How can an antibody grip a surface where oily side chains lie among charges of both signs? It has to cover the hydrophobic groups while leaving the polar ones partners, in water or protein. This is the problem posed by a site on a RelE/ParE family toxin from a Lachnospiraceae type II toxin-antitoxin system. All structures and binding effects here are computed predictions, not measurements.

The target sequence is: MLNVDFYHKSNGECSVREYLDSLTPKLRTKMLRSIMLLEEFGTGLRMPYSGAIGDGIFELRSIVGNDITRVLYFFVEGNTAILTNGFTKKTQKTPAGKIKKANLYRTDYYMKNNSKE

The starting binder, an antibody Fv, is: VH: EVKLQESGAELVKPGASVKLSCKASGYTFTGYYIDWVKQRPGQGLEWIGNIDPENGKTNYNEKFKNKATLTVDTSSSTAYMQLSSLTSDDSAVYYCARRPSLDDENFDPVLDFWGQGTSVTVSS VL: DIVMTQSQKFMSTSVGDRVSITCKASQNGSIRFSWYQQKPGKSPKPLIYWIVFRDTGVPDRFTGSRSGTDFTLTISNVQSEDLADYFCEQKRGLRGTFGAGTKLELK

Here is the predicted structure of the unmutated complex.
């Protein structure tokens, strides 16, 4: 069983919470179910729910109709995944800008926790 | 309007039993677990257990499995908790509360609606 | 079972302050972690679910967070109506476990 945490910016903002709050109840519920699956299966979680997208960044997915909700995450020590940011796209491809943001948040996470990957 | 109406205050003697009721209205009774929670004066909340009204299946806190018995009557949309072999430690306010089940449309894992509480006083 | 410890039974504050209430799990818990508010003479009401999400009608000044086994409820710009007892709950499977509570009081 995996611990799941939320990345918080220095000002206390939580990008994933804000993203999920912006969704309809149905979209939010489906993504929350995906997060529960990540907690249960950890590194064993596979397509269609999760996939690696490079450099230790992973993508959690949920599909409702034409909308694909996604949350990016990375693993840290202590059997923990950190959720960084979310977005909705109609296509399968993860935008490069969202991956870059996840990496910036990961770097900030390690700086604040004074930890090594 | 969702409502959980609990039975009235009980004054009972040590060694007796009491049966508390929690009548649900304003929602589909069999679609939600009913949880029971104990609160003694000046102390926090203690989870006693829950019951699935659809099939009568119960889950108990180990501390309470020989103290509390949870049942339901789906025809009256009422949940019951019987407390047996009462002692002064059982003097408390007892709440019923509902907990949503997981599904695609109704996903809220908190105790979203609570009864008003039933005071039980065990006096010698 | 998981034991949820709220080490501070009482916390004193003033209107406008920022306070943090902590709940510590005895072992790693689930994302299904919640905060409840209970005003005197009233039943508890849900405040935060899944660590960070506010229930309907809960003001933005309430935020939740987690670091390892430490869960935190932060109230920024405390208002007089925020003076209450606060309880954490960890749910694992169908079982819930509550902390003993923290009473937020005025100085």
């Amino acid at each position: 069983m995996l611990n799941v945490d939320f990345y918080h910016k220095s000002n206390g903002e939580c990008s994933v919470r804000e993203y999920l709050d912006s969704l309809t109840p149905k979209l939010r519920t489906k993504m929350l179910r995906s997060i529960m699956l990540l907690e249960e299966f950890g590194t064993g979680l596979r397509m269609p729910y999760s996939g690696a997208i490079g450099d230790g960044i992973f993508e959690l997915r949920s599909i409702v109709g034409n909308d694909i909700t996604r949350v990016l995450y990375f693993f840290v020590e202590g059997n923990t995944a950190i959720l960084t940011n979310g977005f909705t796209k109609k296509t399968q491809k993860t935008p490069a800008g969202k991956i870059k943001k996840a990496n910036l948040y990961r770097t900030d996470y390690y700086m604040k926790n004074n930890s090594k990957e | 309007e969702v409502k959980l109406q609990e039975s009235g205050a009980e004054l009972v003697k040590p060694g007796a039993s009491v049966k508390l009721s929690c009548k649900a209205s304003g929602y589909t009774f069999t679609g939600y677990y009913i949880d029971w929670v104990k609160q003694r004066p000046g102390q926090g909340l203690e989870w006693i257990g829950n019951i699935d009204p659809e099939n009568g299946k119960t889950n108990y806190n180990e501390k309470f499995k020989n103290k509390a018995t949870l049942t339901v009557d789906t025809s009256s949309s009422t949940a019951y908790m019987q407390l047996s072999s009462l002692t002064s430690d059982d003097s408390a306010v007892y709440y019923c509360a509902r907990r949503p089940s997981l599904d695609d449309e109704n996903f809220d894992p908190v105790l979203d609606f609570w009864g008003q509480g039933t005071s039980v006083t065990v006096s010698s | 079972d998981i034991v949820m410890t709220q080490s501070q039974k009482f916390m004193s504050t003033s209107v406008g302050d920022r306070v943090s209430i902590t709940c510590k799990a005895s072992q790693n818990g689930s994302i299904r972690f919640s905060w409840y508010q209970q005003k005197p003479g009233k039943s508890p009401k849900p405040l935060i679910y899944w660590i960070v999400f506010r229930d309907t009608g809960v003001p933005d000044r309430f935020t939740g967070s987690r670091s390892g086994t430490d869960f935190t409820l932060t109230i920024s710009n405390v208002q007089s109506e925020d003076l209450a007892d606060y309880f954490c709950e960890q749910k694992r499977g169908l079982r819930g476990t509550f902390g003993a509570g923290t009473k937020l009081e005025l100085k």

Binder residues carry H: or L: for the heavy or light chain, numbered sequentially along each, and target residues have no prefix. At the start, CDR-H3 meets the helix bearing K26, T29, R33 and M36. The light chain reaches from that helix to the strand running from N3 to F6. Each step is compared with the parent, the best design so far.

How does H:L102E, in CDR-H3, stack up against the parent on predicted binding?

Result: Ahead of it, so it becomes the parent. Leucine only grazes R33, and glutamate does the same. An acid may suit this basic neighborhood, but H:E105 loses its salt bridge to K26, and the contacts do not explain the gain.

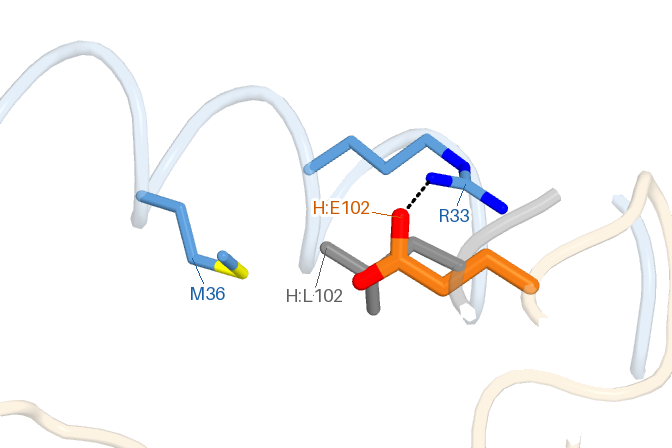
H:L102E near R33 and M36, with the old side chain gray, the new one orange and target residues blue. Dashes in these pictures mark polar contacts in a single prediction; the text follows the consensus of the predictions, so the two can differ.

Does L:G29I, in CDR-L1, make a better binder in the model?

Result: Yes, and it is kept. Glycine brushes M1, N3 and E39, whereas isoleucine has no steady contact. The pose shifts, however: L:S30 packs against N3 and hydrogen-bonds to the V4 backbone, and L:R32 forms a salt bridge with E39. Replacing a flexible glycine may help by repositioning its neighbors.

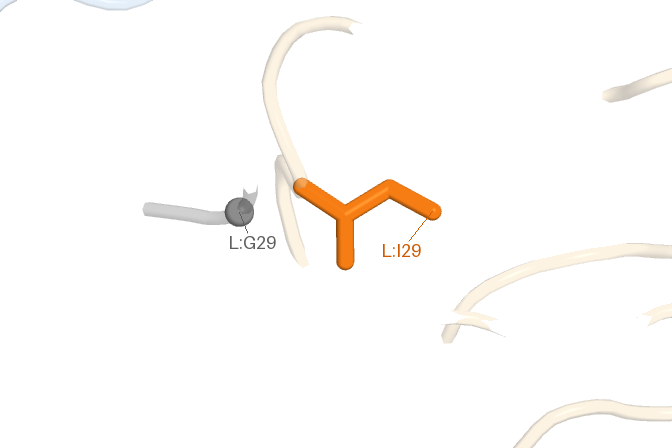
L:G29I, with no target residue close enough to draw.

Which way do H:G31S in CDR-H1 and L:V52Y in CDR-L2 shift predicted affinity?

Result: Neither way, and the parent stays. Position H:31 has no steady contact in either form. Tyrosine keeps valine's packing against F6 and R17, reaches H8 and hydrogen-bonds to D5. Meanwhile L:F53 leaves L32 and L:R54 loses a salt bridge to D21, which may offset those additions.

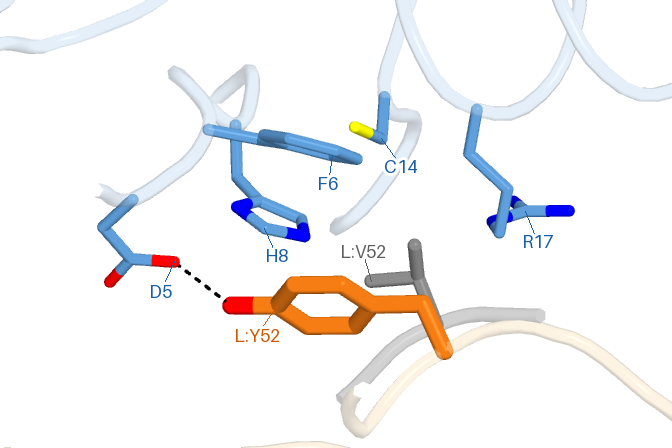
L:V52Y with D5, F6, H8, C14 and R17.

Is the interaction likely to be reinforced by L:N28L in CDR-L1 with L:R92I in CDR-L3?

Result: No, it is likely badly undermined, and both are dropped. In the parent, L:N28 rests against N3 and L:R92 hydrogen-bonds to it. The variant cannot be placed on the target with confidence, so its contacts are unknown. Two hydrocarbon side chains plausibly make poor company for the N3 amide.

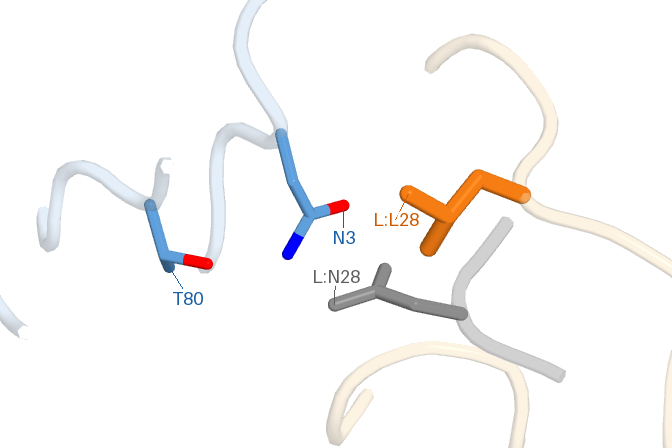
L:N28L with N3 and T80.

Is predicted binding preserved with H:E102F, back in CDR-H3?

Result: Yes, essentially, and glutamate stays. It only skims M36 in this parent, and phenylalanine finds no steady partner. Since an uncharged ring does as well, charge alone is an unlikely explanation for the earlier gain here.

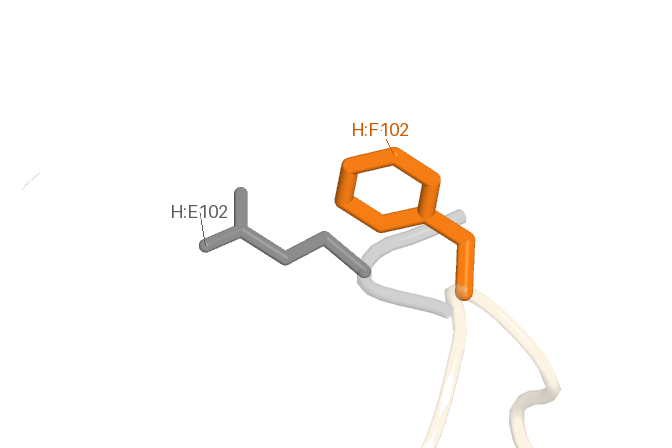
H:E102F, with no target residue near enough to show.

How does H:D104V in CDR-H3, together with L:V52Y, compare with the parent on modelled binding?

Result: Ahead of it, and both are carried forward. Aspartate at H:104 hardly reaches R33, whereas valine hydrogen-bonds to it through the backbone. H:E102 gains a similar bond, and the backbones of H:E105 and H:F107 bond to T29. The tyrosine again engages D5, F6 and H8. Its earlier pairing made no difference, which hints at a better-seated CDR-H3, but neither replacement is isolated.

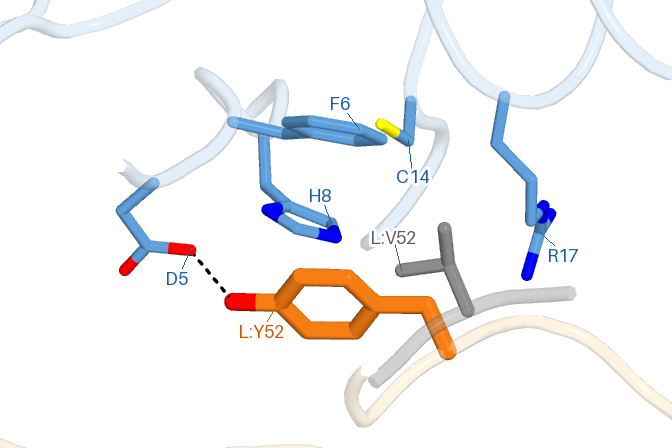
L:V52Y beside D5, F6, H8, C14 and R17.

Do L:I51V in CDR-L2 and L:R92S in CDR-L3 make a better binder by prediction?

Result: No, a worse one, so the parent stands. Position L:51 gives up only a glancing contact with D5. Arginine at L:92 hydrogen-bonds to N3 and the L2 backbone, while serine merely brushes M1. Lost reach is a plausible cause, though H:D108 and L:Y49 also let go of R28.

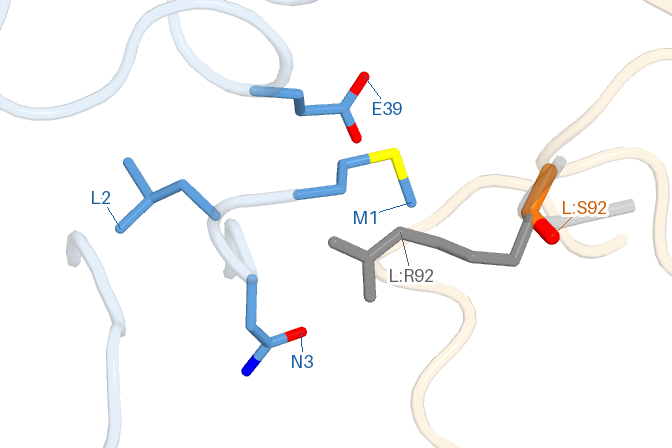
L:R92S with M1, L2, N3 and E39.

In which direction do L:F53L and L:D55L, both in CDR-L2, move expected affinity?

Result: Upward, and this variant becomes the parent. Leucine at L:53 keeps phenylalanine's packing against R17 and L20 but leaves F6, and framework residue L:Y49 now settles against L32. Position L:55 makes no steady contact before or after. A smaller side chain may let the surfaces fit better, but removing the acid could also contribute.

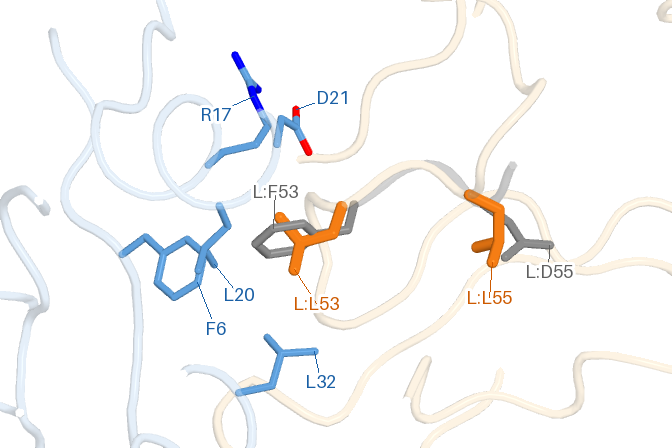
L:F53L and L:D55L with F6, R17, L20, D21 and L32.

Is the interaction likely to be strengthened by L:Y52F, in CDR-L2?

Result: No, it is likely much weakened, and tyrosine stays. The ring still lies against F6, H8 and R17 and adds C14, but without the hydroxyl it cannot bond to D5. The backbone-to-backbone hydrogen bond between L:I31 and V4 also disappears. Valine served in earlier parents, so the inference is a narrow one: a ring here seems to need a polar tip to meet D5.

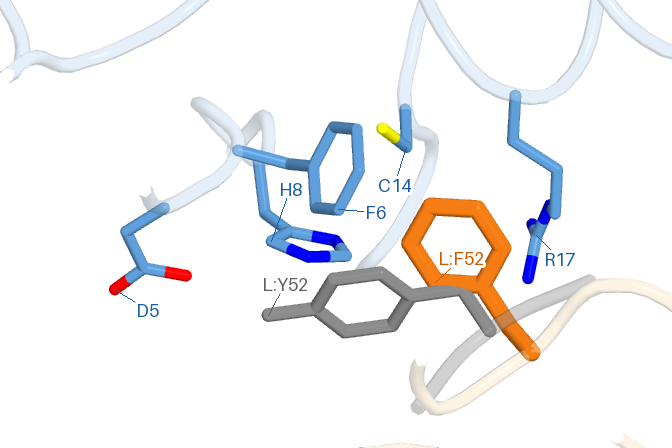
L:Y52F with D5, F6, H8, C14 and R17.

Is modelled binding preserved when L:Y52F comes with its neighbor L:I51L?

Result: No, it is greatly reduced, and the pair is dropped. Leucine packs against F6, where isoleucine only grazed D5. Yet position L:52 again loses its bond to D5, this time leaving H8 too, and L:I31 again loses its bond to V4. Extra hydrophobic contact does not appear to compensate.

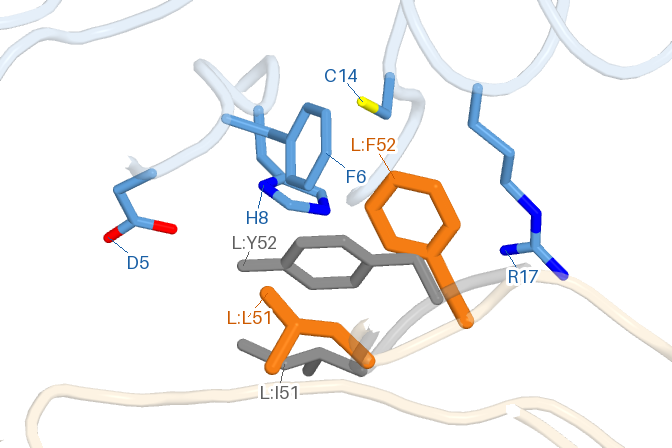
L:Y52F and L:I51L with D5, F6, H8, C14 and R17.

Where does L:W50I in CDR-L2, with L:R92T in CDR-L3, stand against the parent on predicted binding?

Result: Far behind it, so neither is kept. Tryptophan spreads across L32, I35 and M36, while isoleucine only skims F6 and M36, probably leaving that oily helix face poorly covered. Threonine loses arginine's hydrogen bond to N3, and L:I31 parts from F6 and its V4 bond. Either replacement could be responsible.

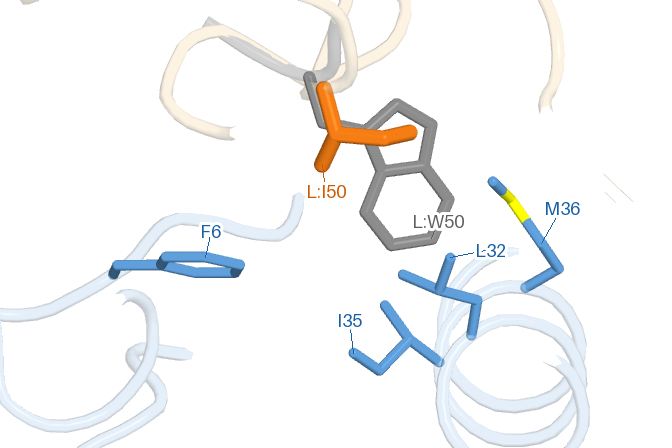
L:W50I with F6, L32, I35 and M36.

Do L:S30R and L:I31T, in CDR-L1, make a better binder in the model?

Result: No, a far worse one, and the parent remains. Serine hydrogen-bonds to E39 and the V4 backbone, while isoleucine pairs its backbone with V4 and packs against F6. Arginine instead leans on M1 and E39 without a salt bridge, and threonine scarcely reaches V4 or E39. The loop seems to lose its close fit along the strand.

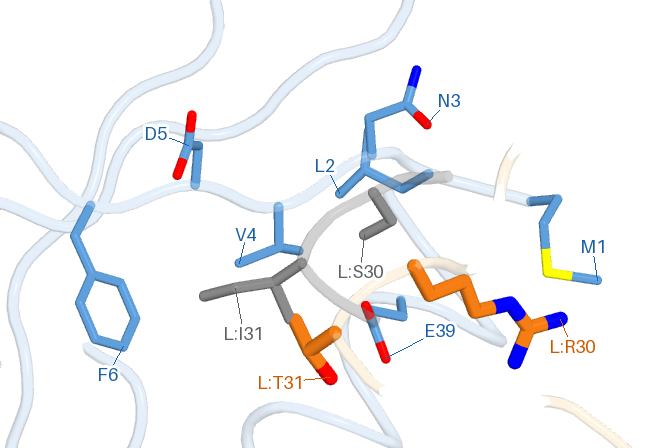
L:S30R and L:I31T with M1 through F6 and E39.

Which way do L:R32Y in CDR-L1 and L:R92S in CDR-L3 push predicted affinity?

Result: Sharply downward, and both arginines stay. L:R32 packs against M36 and E39 and forms a salt bridge with the latter. Tyrosine hydrogen-bonds to E39 but gives up the charge pairing and M36. Serine at L:92 cannot hold N3, and L:N28 and L:S30 lose their packing there too. Both losses may matter.

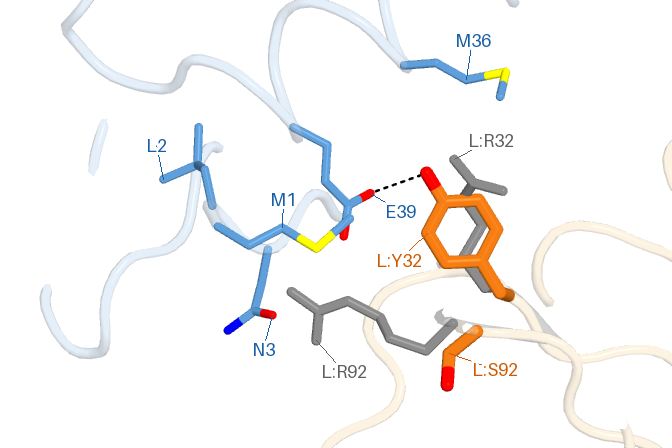
L:R32Y and L:R92S with M1, L2, N3, M36 and E39.

Is the interaction likely to be reinforced by L:L53R, in CDR-L2?

Result: No, it is likely left as is, and leucine stays. Arginine trades packing against R17 and L20 for a salt bridge with D21 and contact with R28. That places it near another positive charge, so attraction, repulsion and lost packing may roughly cancel.

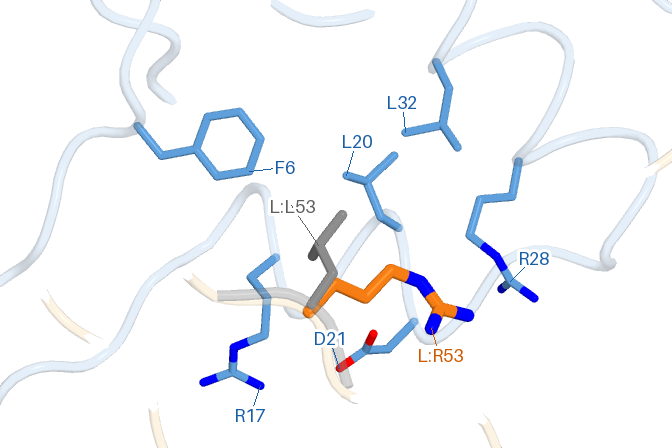
L:L53R with F6, R17, L20, D21, R28 and L32.

Is expected binding preserved with H:V104T, in CDR-H3?

Result: Yes, essentially, and valine is retained. Both residues hydrogen-bond to R33 through the backbone. They share a branched shape, and exchanging a methyl for a hydroxyl appears to matter little when the main chain makes the contact.

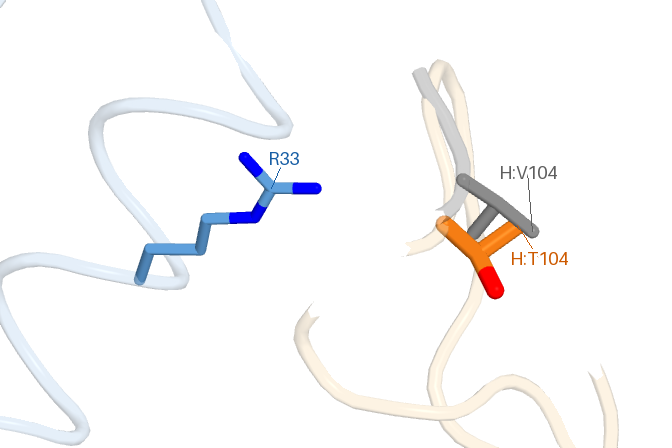
H:V104T with R33.

How does L:L53I, in CDR-L2, stack up against the parent on computed binding?

Result: Roughly level, so the parent is unchanged. Leucine packs against R17 and L20, whereas isoleucine only brushes L20 and D21. That packing is apparently not essential.

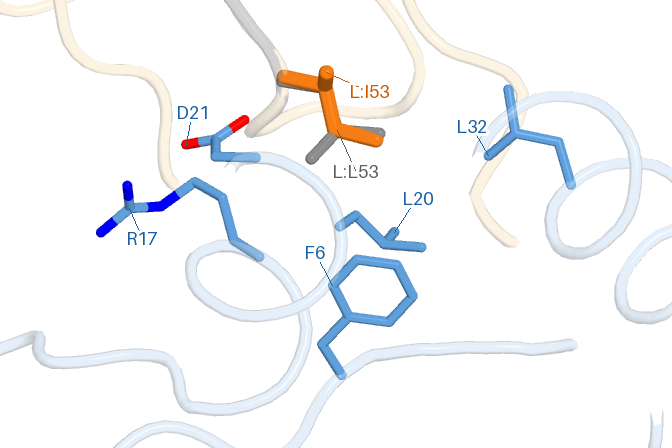
L:L53I with F6, R17, L20, D21 and L32.

The best design overall carries H:L102E, H:D104V, L:G29I, L:V52Y, L:F53L and L:D55L. It has a confidently modelled interface and is predicted to bind far better than the start.

Its sequence is: VH: EVKLQESGAELVKPGASVKLSCKASGYTFTGYYIDWVKQRPGQGLEWIGNIDPENGKTNYNEKFKNKATLTVDTSSSTAYMQLSSLTSDDSAVYYCARRPSEDVENFDPVLDFWGQGTSVTVSS VL: DIVMTQSQKFMSTSVGDRVSITCKASQNISIRFSWYQQKPGKSPKPLIYWIYLRLTGVPDRFTGSRSGTDFTLTISNVQSEDLADYFCEQKRGLRGTFGAGTKLELK

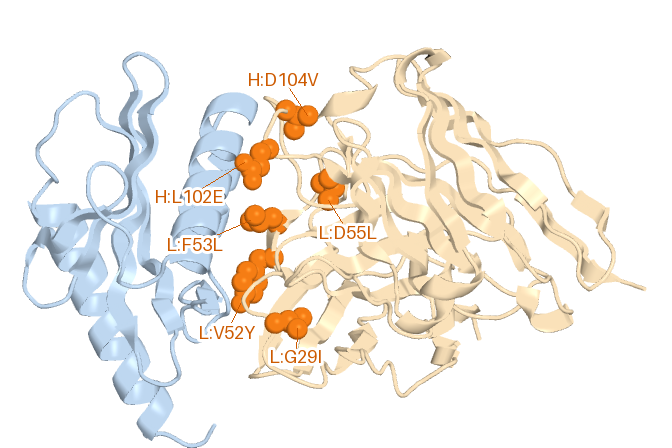
The final complex, with the target pale blue, the binder pale orange and side chains that differ from the start as orange spheres.

What, then, does this target want? Along its strand, the predictions favor close polar pairing: a small hydrogen-bonding residue at L:30, isoleucine at L:31 with its backbone against V4, a long donor at L:92 for N3, and tyrosine at L:52 to cover F6 while bonding to D5. Framework residue L:R66 also pairs with D5.

On the helix, they favor broad aromatics at L:50 and H:107 over L32 and M36, a positive charge at L:32 for E39, and a CDR-H3 backbone that bonds to T29 and R33. Isoleucine is preferred to glycine at L:29, apparently indirectly, while H:102, H:104 and L:53 each tolerate some variety.

The clearest thing to avoid is phenylalanine in place of L:Y52. The predictions also disfavor shrinking L:W50, disturbing L:S30 and L:I31, or stripping the polar partners from N3 and E39, although those warnings rest on paired replacements.